# Shaping a minibinder for a Sel1 repeat protein

Our target is a Sel1 repeat family protein from Cyanophyceae.

Target sequence: MSEARFPGYLEYQQQDFEAAWPKVIRAAEAGNAEAQCMVGTLYQLGLGAKIDSDKAIEWYERSSAQGYSVATNNLAGMLAIRGEHERSRQLYRLSRQQGFEHSPTISG

Starting minibinder: ERSEKFEEKVEKFEELAEELGFDEEEVEEAIKFLEKNGGNFDSEHILALIQDSDPKLQSLIFLFLNVLAQ

The predicted pose of the binder on its target:
Amino acid sequence: MSEARFPGYLEYQQQDFEAAWPKVIRAAEAGNAEAQCMVGTLYQLGLGAKIDSDKAIEWYERSSAQGYSVATNNLAGMLAIRGEHERSRQLYRLSRQQGFEHSPTISG
Amino acid sequence: ERSEKFEEKVEKFEELAEELGFDEEEVEEAIKFLEKNGGNFDSEHILALIQDSDPKLQSLIFLFLNVLAQ
Repeated sequence: MSEARFPGYLEYQQQDFEAAWPKVIRAAEAGNAEAQCMVGTLYQLGLGAKIDSDKAIEWYERSSAQGYSVATNNLAGMLAIRGEHERSRQLYRLSRQQGFEHSPTISG
Repeated sequence: ERSEKFEEKVEKFEELAEELGFDEEEVEEAIKFLEKNGGNFDSEHILALIQDSDPKLQSLIFLFLNVLAQ
């Protein structure tokens, strides 16, 4: 069931990232979009792994390609910090189209 | 001198939000929320705070998290 969480979800929620890592990465490799987003966050923030923003972006891209709006939003933020502002704005708009209701209002 | 690091990150965040075209009022609300929630701004703490935030601010708070990771 797509609503059912995957192995590692509970450990991630409890911030036990060392225990979460092997389970979440396996789910992400199996194609679970939420797990892919979590792997991206783990790399982005160095939680249970060394910071690697390139890998974070790669995993967020995979999750976003499946329509997972949280990953699209997070990818937009990473591109913003890298100075890719037009791409970032486009991704924030896409995230809203994908159902991320919490995207900020963008003027213009 | 305390809060100097926080203020530098807030200035960077505001500049980025303006460049992206975000609404100034929403940005100010996000900053007030972050200020109210103390001086511990490591990534784990901020990630937990997103769950307690006004839903409309969650993306802005996550953007601030990216600024902190710089």

Every structure and binding effect we discuss is computed rather than measured.

## 1. P55L

We begin at the start of the binder's helix 4, where P55 rests against target H102 and hydrogen-bonds to it through the backbone. Leucine here is expected to make little difference, so the starting design remains the current lead. The packing goes, but the backbone bond survives and binder S59 adds another to H102, perhaps compensating.

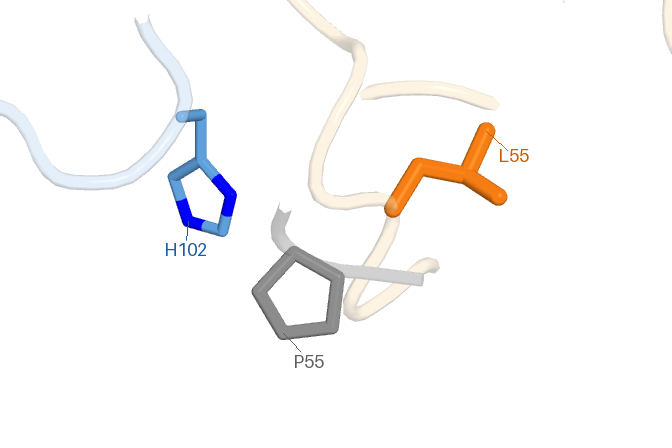
P55L beside target H102, with the old side chain gray, the new one orange and target residues blue. Dashes in these pictures mark polar contacts in a single prediction; some don't hold up in repeat predictions, and the text doesn't count them.

## 2. P55K

Now replace that same proline, next to target H102, with lysine. Predicted stability hardly moves, and we keep the proline. Lysine makes the opposite trade, retaining the packing and losing the backbone bond, so neither contact seems essential.

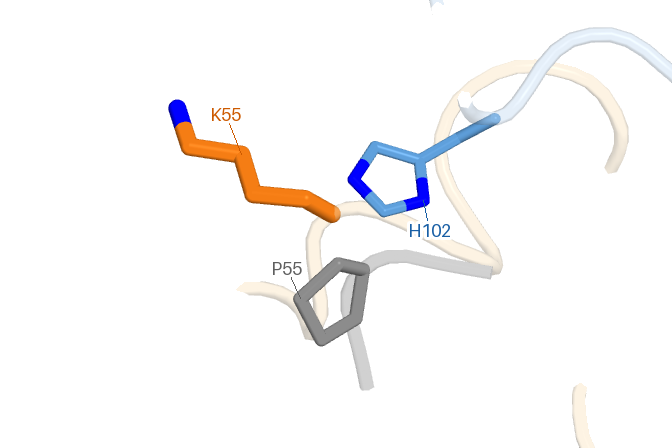
P55K beside target H102.

## 3. S59E+Q70D

Binder S59, in helix 4, hydrogen-bonds to target N73 and touches P104, while the terminal Q70 leans on target I81. Making both acidic is expected neither to help nor to hurt, and we leave them alone. E59 lies against target N73, Y92, F100 and H102, and D70 still reaches I81. The broader packing may merely offset the lost hydrogen bond.

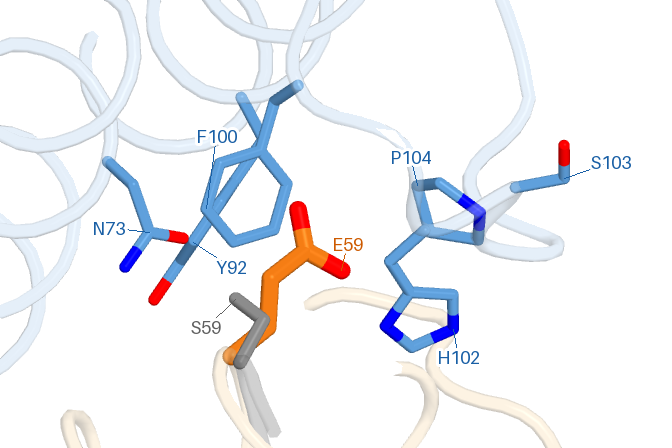
S59E among target N73, Y92, F100, H102, S103 and P104.

## 4. E19Q

In the binder's helix 1, E19 contacts target H85 and makes a backbone hydrogen bond to R89. Removing its charge is predicted to leave the complex much as it was, so glutamate stays. Glutamine preserves both interactions, suggesting the charge matters little at this stage.

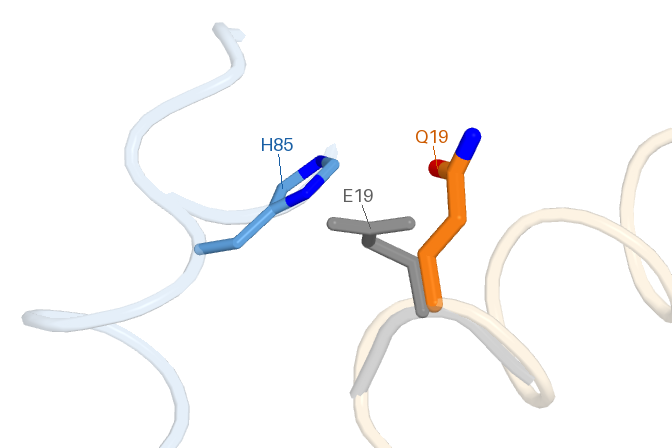
E19Q beside target H85.

## 5. F62R

Back on helix 4, binder F62 sits against target N74. Arginine in its place is predicted to stabilize the complex, and this becomes the current lead. R62 keeps that contact and adds hydrogen bonds to target T41, Q44 and Y60. These polar groups probably prefer a long hydrogen-bond donor to a ring that cannot satisfy them.

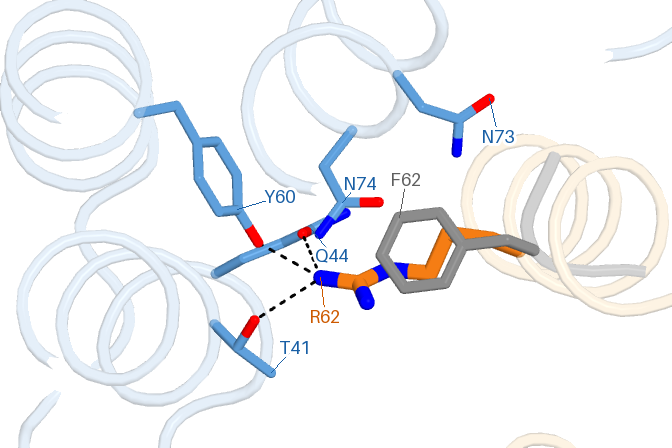
F62R with target T41, Q44, Y60, N73 and N74.

## 6. F22Y+R62W

Binder F22, in the loop after helix 1, nestles against target Y92, P104 and I106, while R62 bonds to T41, Q44 and Y60. Together, these mutations are expected to hurt, and we drop them. Y22 keeps only P104, and its neighbors lose backbone bonds to target T105. W62 touches T41 and N74 without arginine's hydrogen bonds. Either mutation could be responsible.

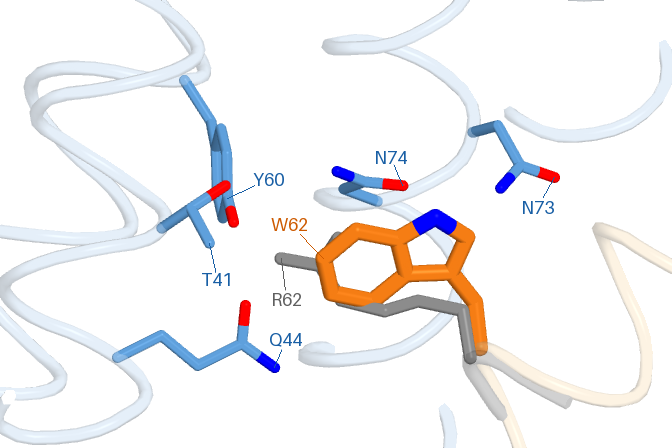
R62W with target T41, Q44, Y60, N73 and N74.

## 7. F22W

What about tryptophan alone, where binder F22 meets target Y92, P104 and I106? It is predicted to destabilize the complex, so the current lead stands. W22 touches the same residues, which leaves the loss unexplained, although extra bulk may fit poorly here.

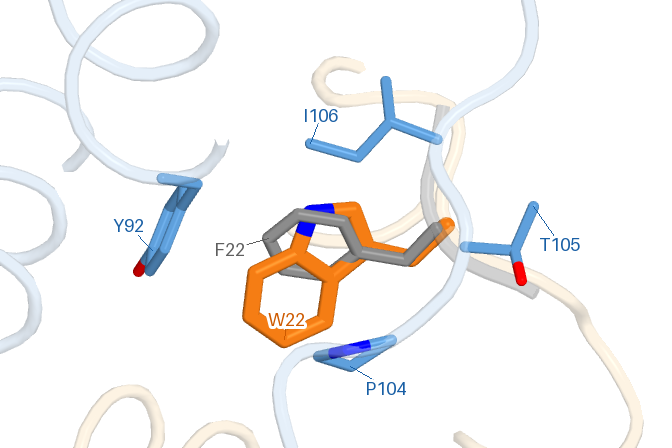
F22W against target Y92, P104, T105 and I106.

## 8. F22H+D54P

This design puts histidine at that same aromatic contact and proline at binder D54, a loop residue before helix 4 with no lasting target contact. The pair is expected to help, and both join the current lead. H22 touches only target Y92, P54 stays off the interface, and binder I46 gains target L45. Proline might stiffen the loop, or the smaller ring might fit better; we cannot separate them.

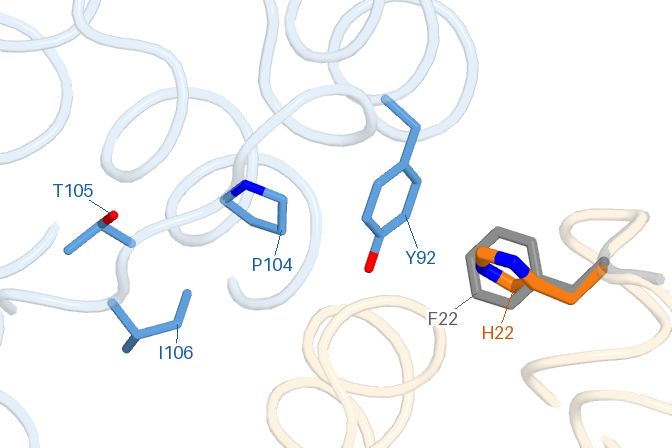
F22H with target Y92, P104, T105 and I106.

## 9. A69S

Binder A69, at the end of helix 4, has no consistent partner on the target. Serine is predicted to destabilize the complex severely, and we discard it. The model can no longer place the binder reliably. Serine favors helices less than alanine does, but that explanation is only a guess.

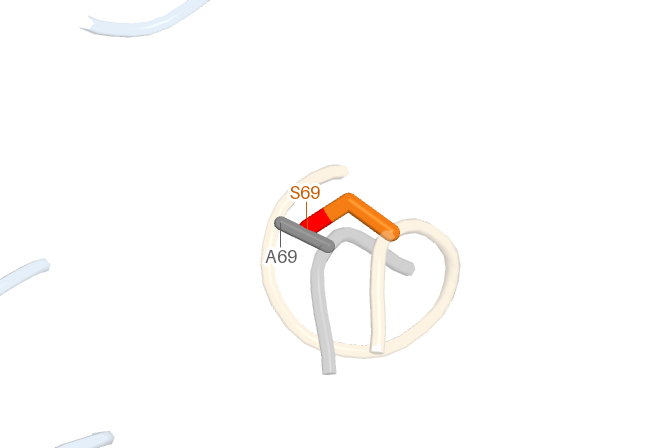
A69S overlaid on the earlier design's pose, with no target residue close enough to draw.

## 10. Q51M

On the binder's helix 3, Q51 just grazes target Q13. We expect methionine to hurt, and glutamine stays. M51 does settle against Q13, but binder I46 loses target L45. A nonpolar side chain may be a poor partner for that amide.

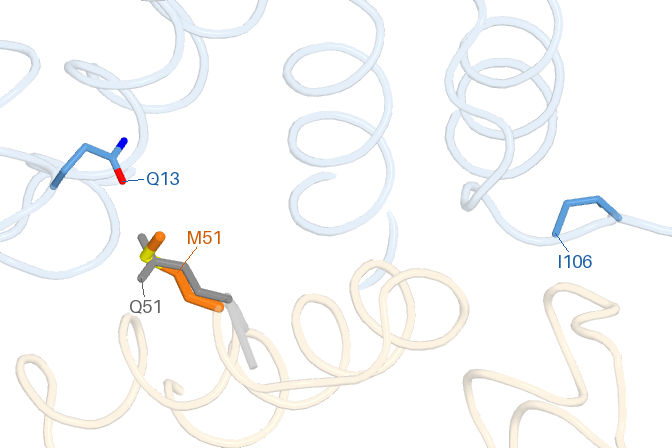
Q51M near target Q13 and I106.

## 11. E44K+P55K

Binder E44, in helix 3, now only brushes target Q15 and L47, and P55 has no persistent contact. Turning both into lysine is expected to hurt badly, so the pair is rejected. No dependable binding arrangement emerges, leaving no contacts to tell us which mutation is responsible.

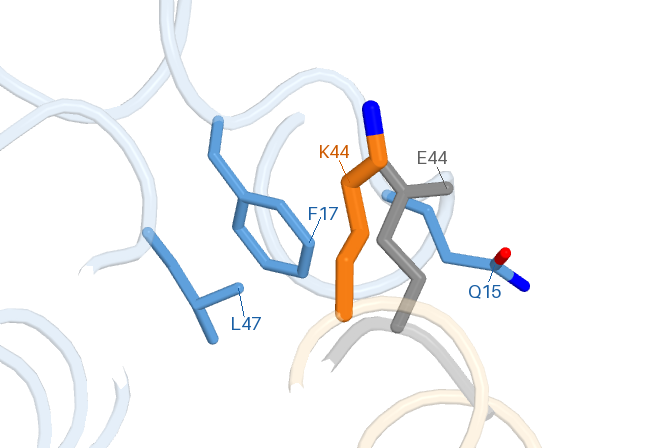
E44K near target Q15, F17 and L47.

## 12. L20V

Binder L20, on helix 1, lies against target A80 and H85. Shortening it to valine is predicted to destabilize the complex, and we retain leucine. V20 touches target Y92 instead, while binder L16 loses H85 and H22 loses Y92. Leucine's reach probably keeps this helix seated.

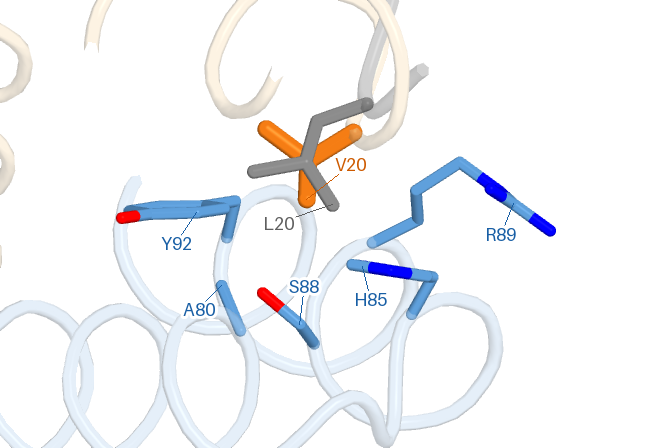
L20V among target A80, H85, S88, R89 and Y92.

## 13. E44K

Here lysine alone replaces binder E44, with its faint contacts to target Q15 and L47. The mutation is predicted to stabilize the complex and enters the current lead. K44 makes a backbone hydrogen bond to Q15 and lies against target F17 and L47, plausibly using its long hydrocarbon stem. Binder E19 and Q51 also gain hydrogen bonds to target H85 and Q13.

Design 11's setback therefore points to P55K, now following P54, or to the two lysines together.

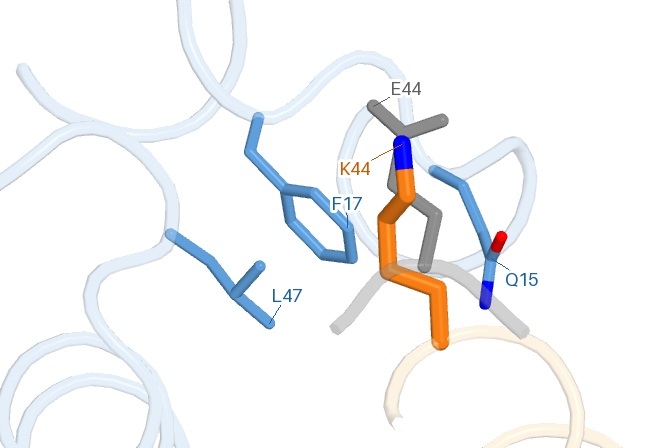
E44K with target Q15, F17 and L47.

## 14. R62W

Binder R62 now hydrogen-bonds to target T41, Q44, Y60 and the backbone of G108. Tryptophan, this time by itself, is expected to hurt greatly, so arginine remains. W62 rests on T41 and N74, but all those bonds vanish. Like the earlier phenylalanine, it suggests that aromatic packing cannot replace this polar network.

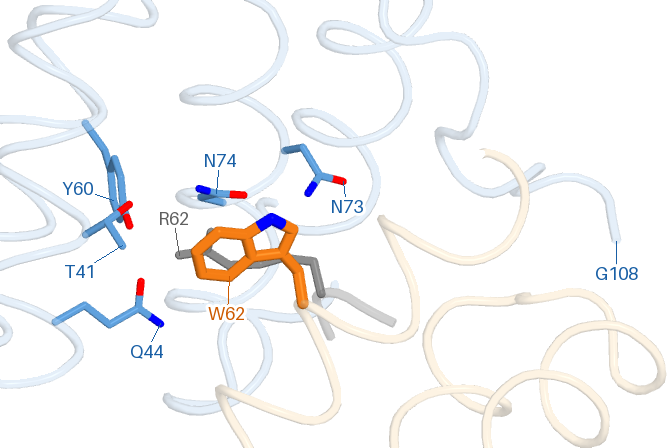
R62W with target T41, Q44, Y60, N73, N74 and G108.

## 15. K5E+I50V

Neither binder K5, in helix 1, nor I50, in helix 3, holds a regular contact with the target. The predicted effect of mutating both is negligible, and the current lead is unchanged. E5 makes no lasting contact, while V50 reaches target I106. Binder R62 trades its bonds to T41 and G108 for one to N74, so gains and losses may cancel.

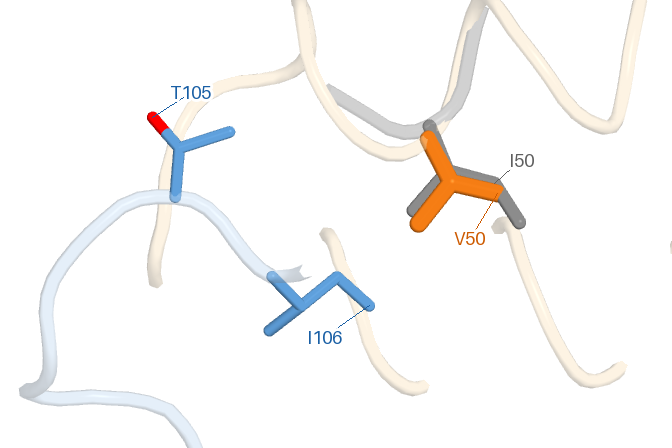
I50V near target T105 and I106.

## 16. S43P

Binder S43 sits early in helix 3, without a stable target contact. Proline here is predicted to destabilize the complex sharply, and we set it aside. P43 only skims target L45, and binder E19 loses its hydrogen bond to H85. Lacking a backbone NH, proline may distort the helix beside K44.

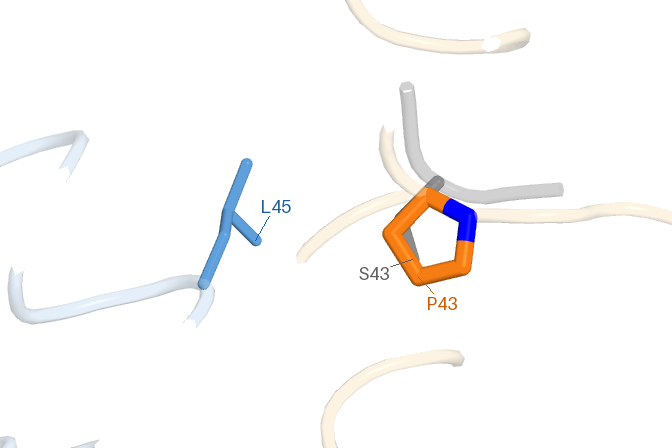
S43P near target L45.

## 17. E14R

Binder E14, in helix 1, also lacks a regular target partner. Reversing its charge is expected to hurt, so we keep glutamate. R14 finds no partner either, yet binder K44 loses target F17 and L47, and E19 loses its hydrogen bond to H85. The effect seems indirect, and the contacts do not reveal its cause.

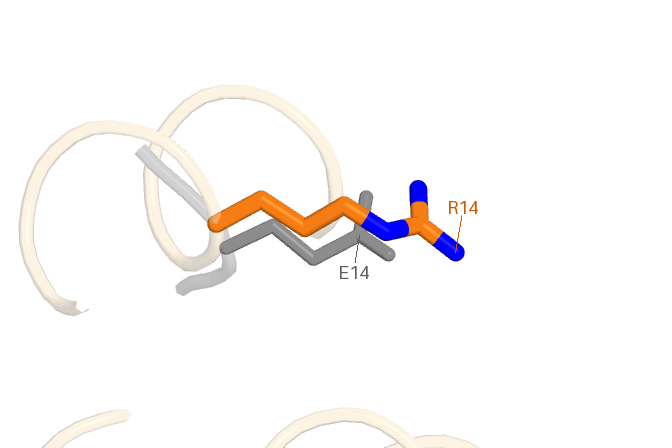
E14R, with no target residue close enough to draw.

## What this target wants

Our best design carries F22H+E44K+D54P+F62R. It is predicted to form a much more stable complex than the starting design, with a confidently modeled interface.

Final sequence: ERSEKFEEKVEKFEELAEELGHDEEEVEEAIKFLEKNGGNFDSKHILALIQDSPPKLQSLIRLFLNVLAQ

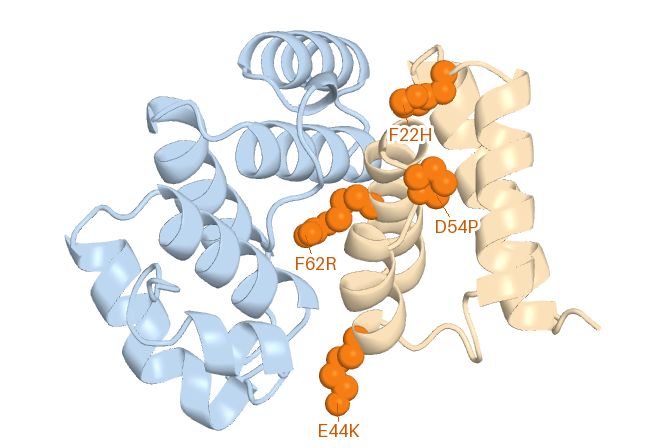
The final complex, with the target pale blue, the binder pale orange and the mutated side chains as orange spheres.

Above all, the predictions favor arginine at binder position 62, donating hydrogen bonds around target T41, Q44 and Y60. Along the same helix, polar S59 and N66 bond to target N73 and Q44, while L65 covers target L45.

On helix 3, they favor lysine at 44, lying against target F17 and L47, and glutamine at 51, facing target Q13. On helix 1, nonpolar L16 and L20 cover target A80 and H85, with leucine preferred to valine at 20. Binder E19 ends up paired with target H85 and R89, although glutamine served equally well earlier. H22 and P54 are supported only as a pair.

The predictions argue against aromatics at 62, tryptophan at 22, methionine at 51 and lysines at both 44 and 55. They also disfavor proline at 43, serine at 69 and arginine at 14, so even positions with no regular target contact need care.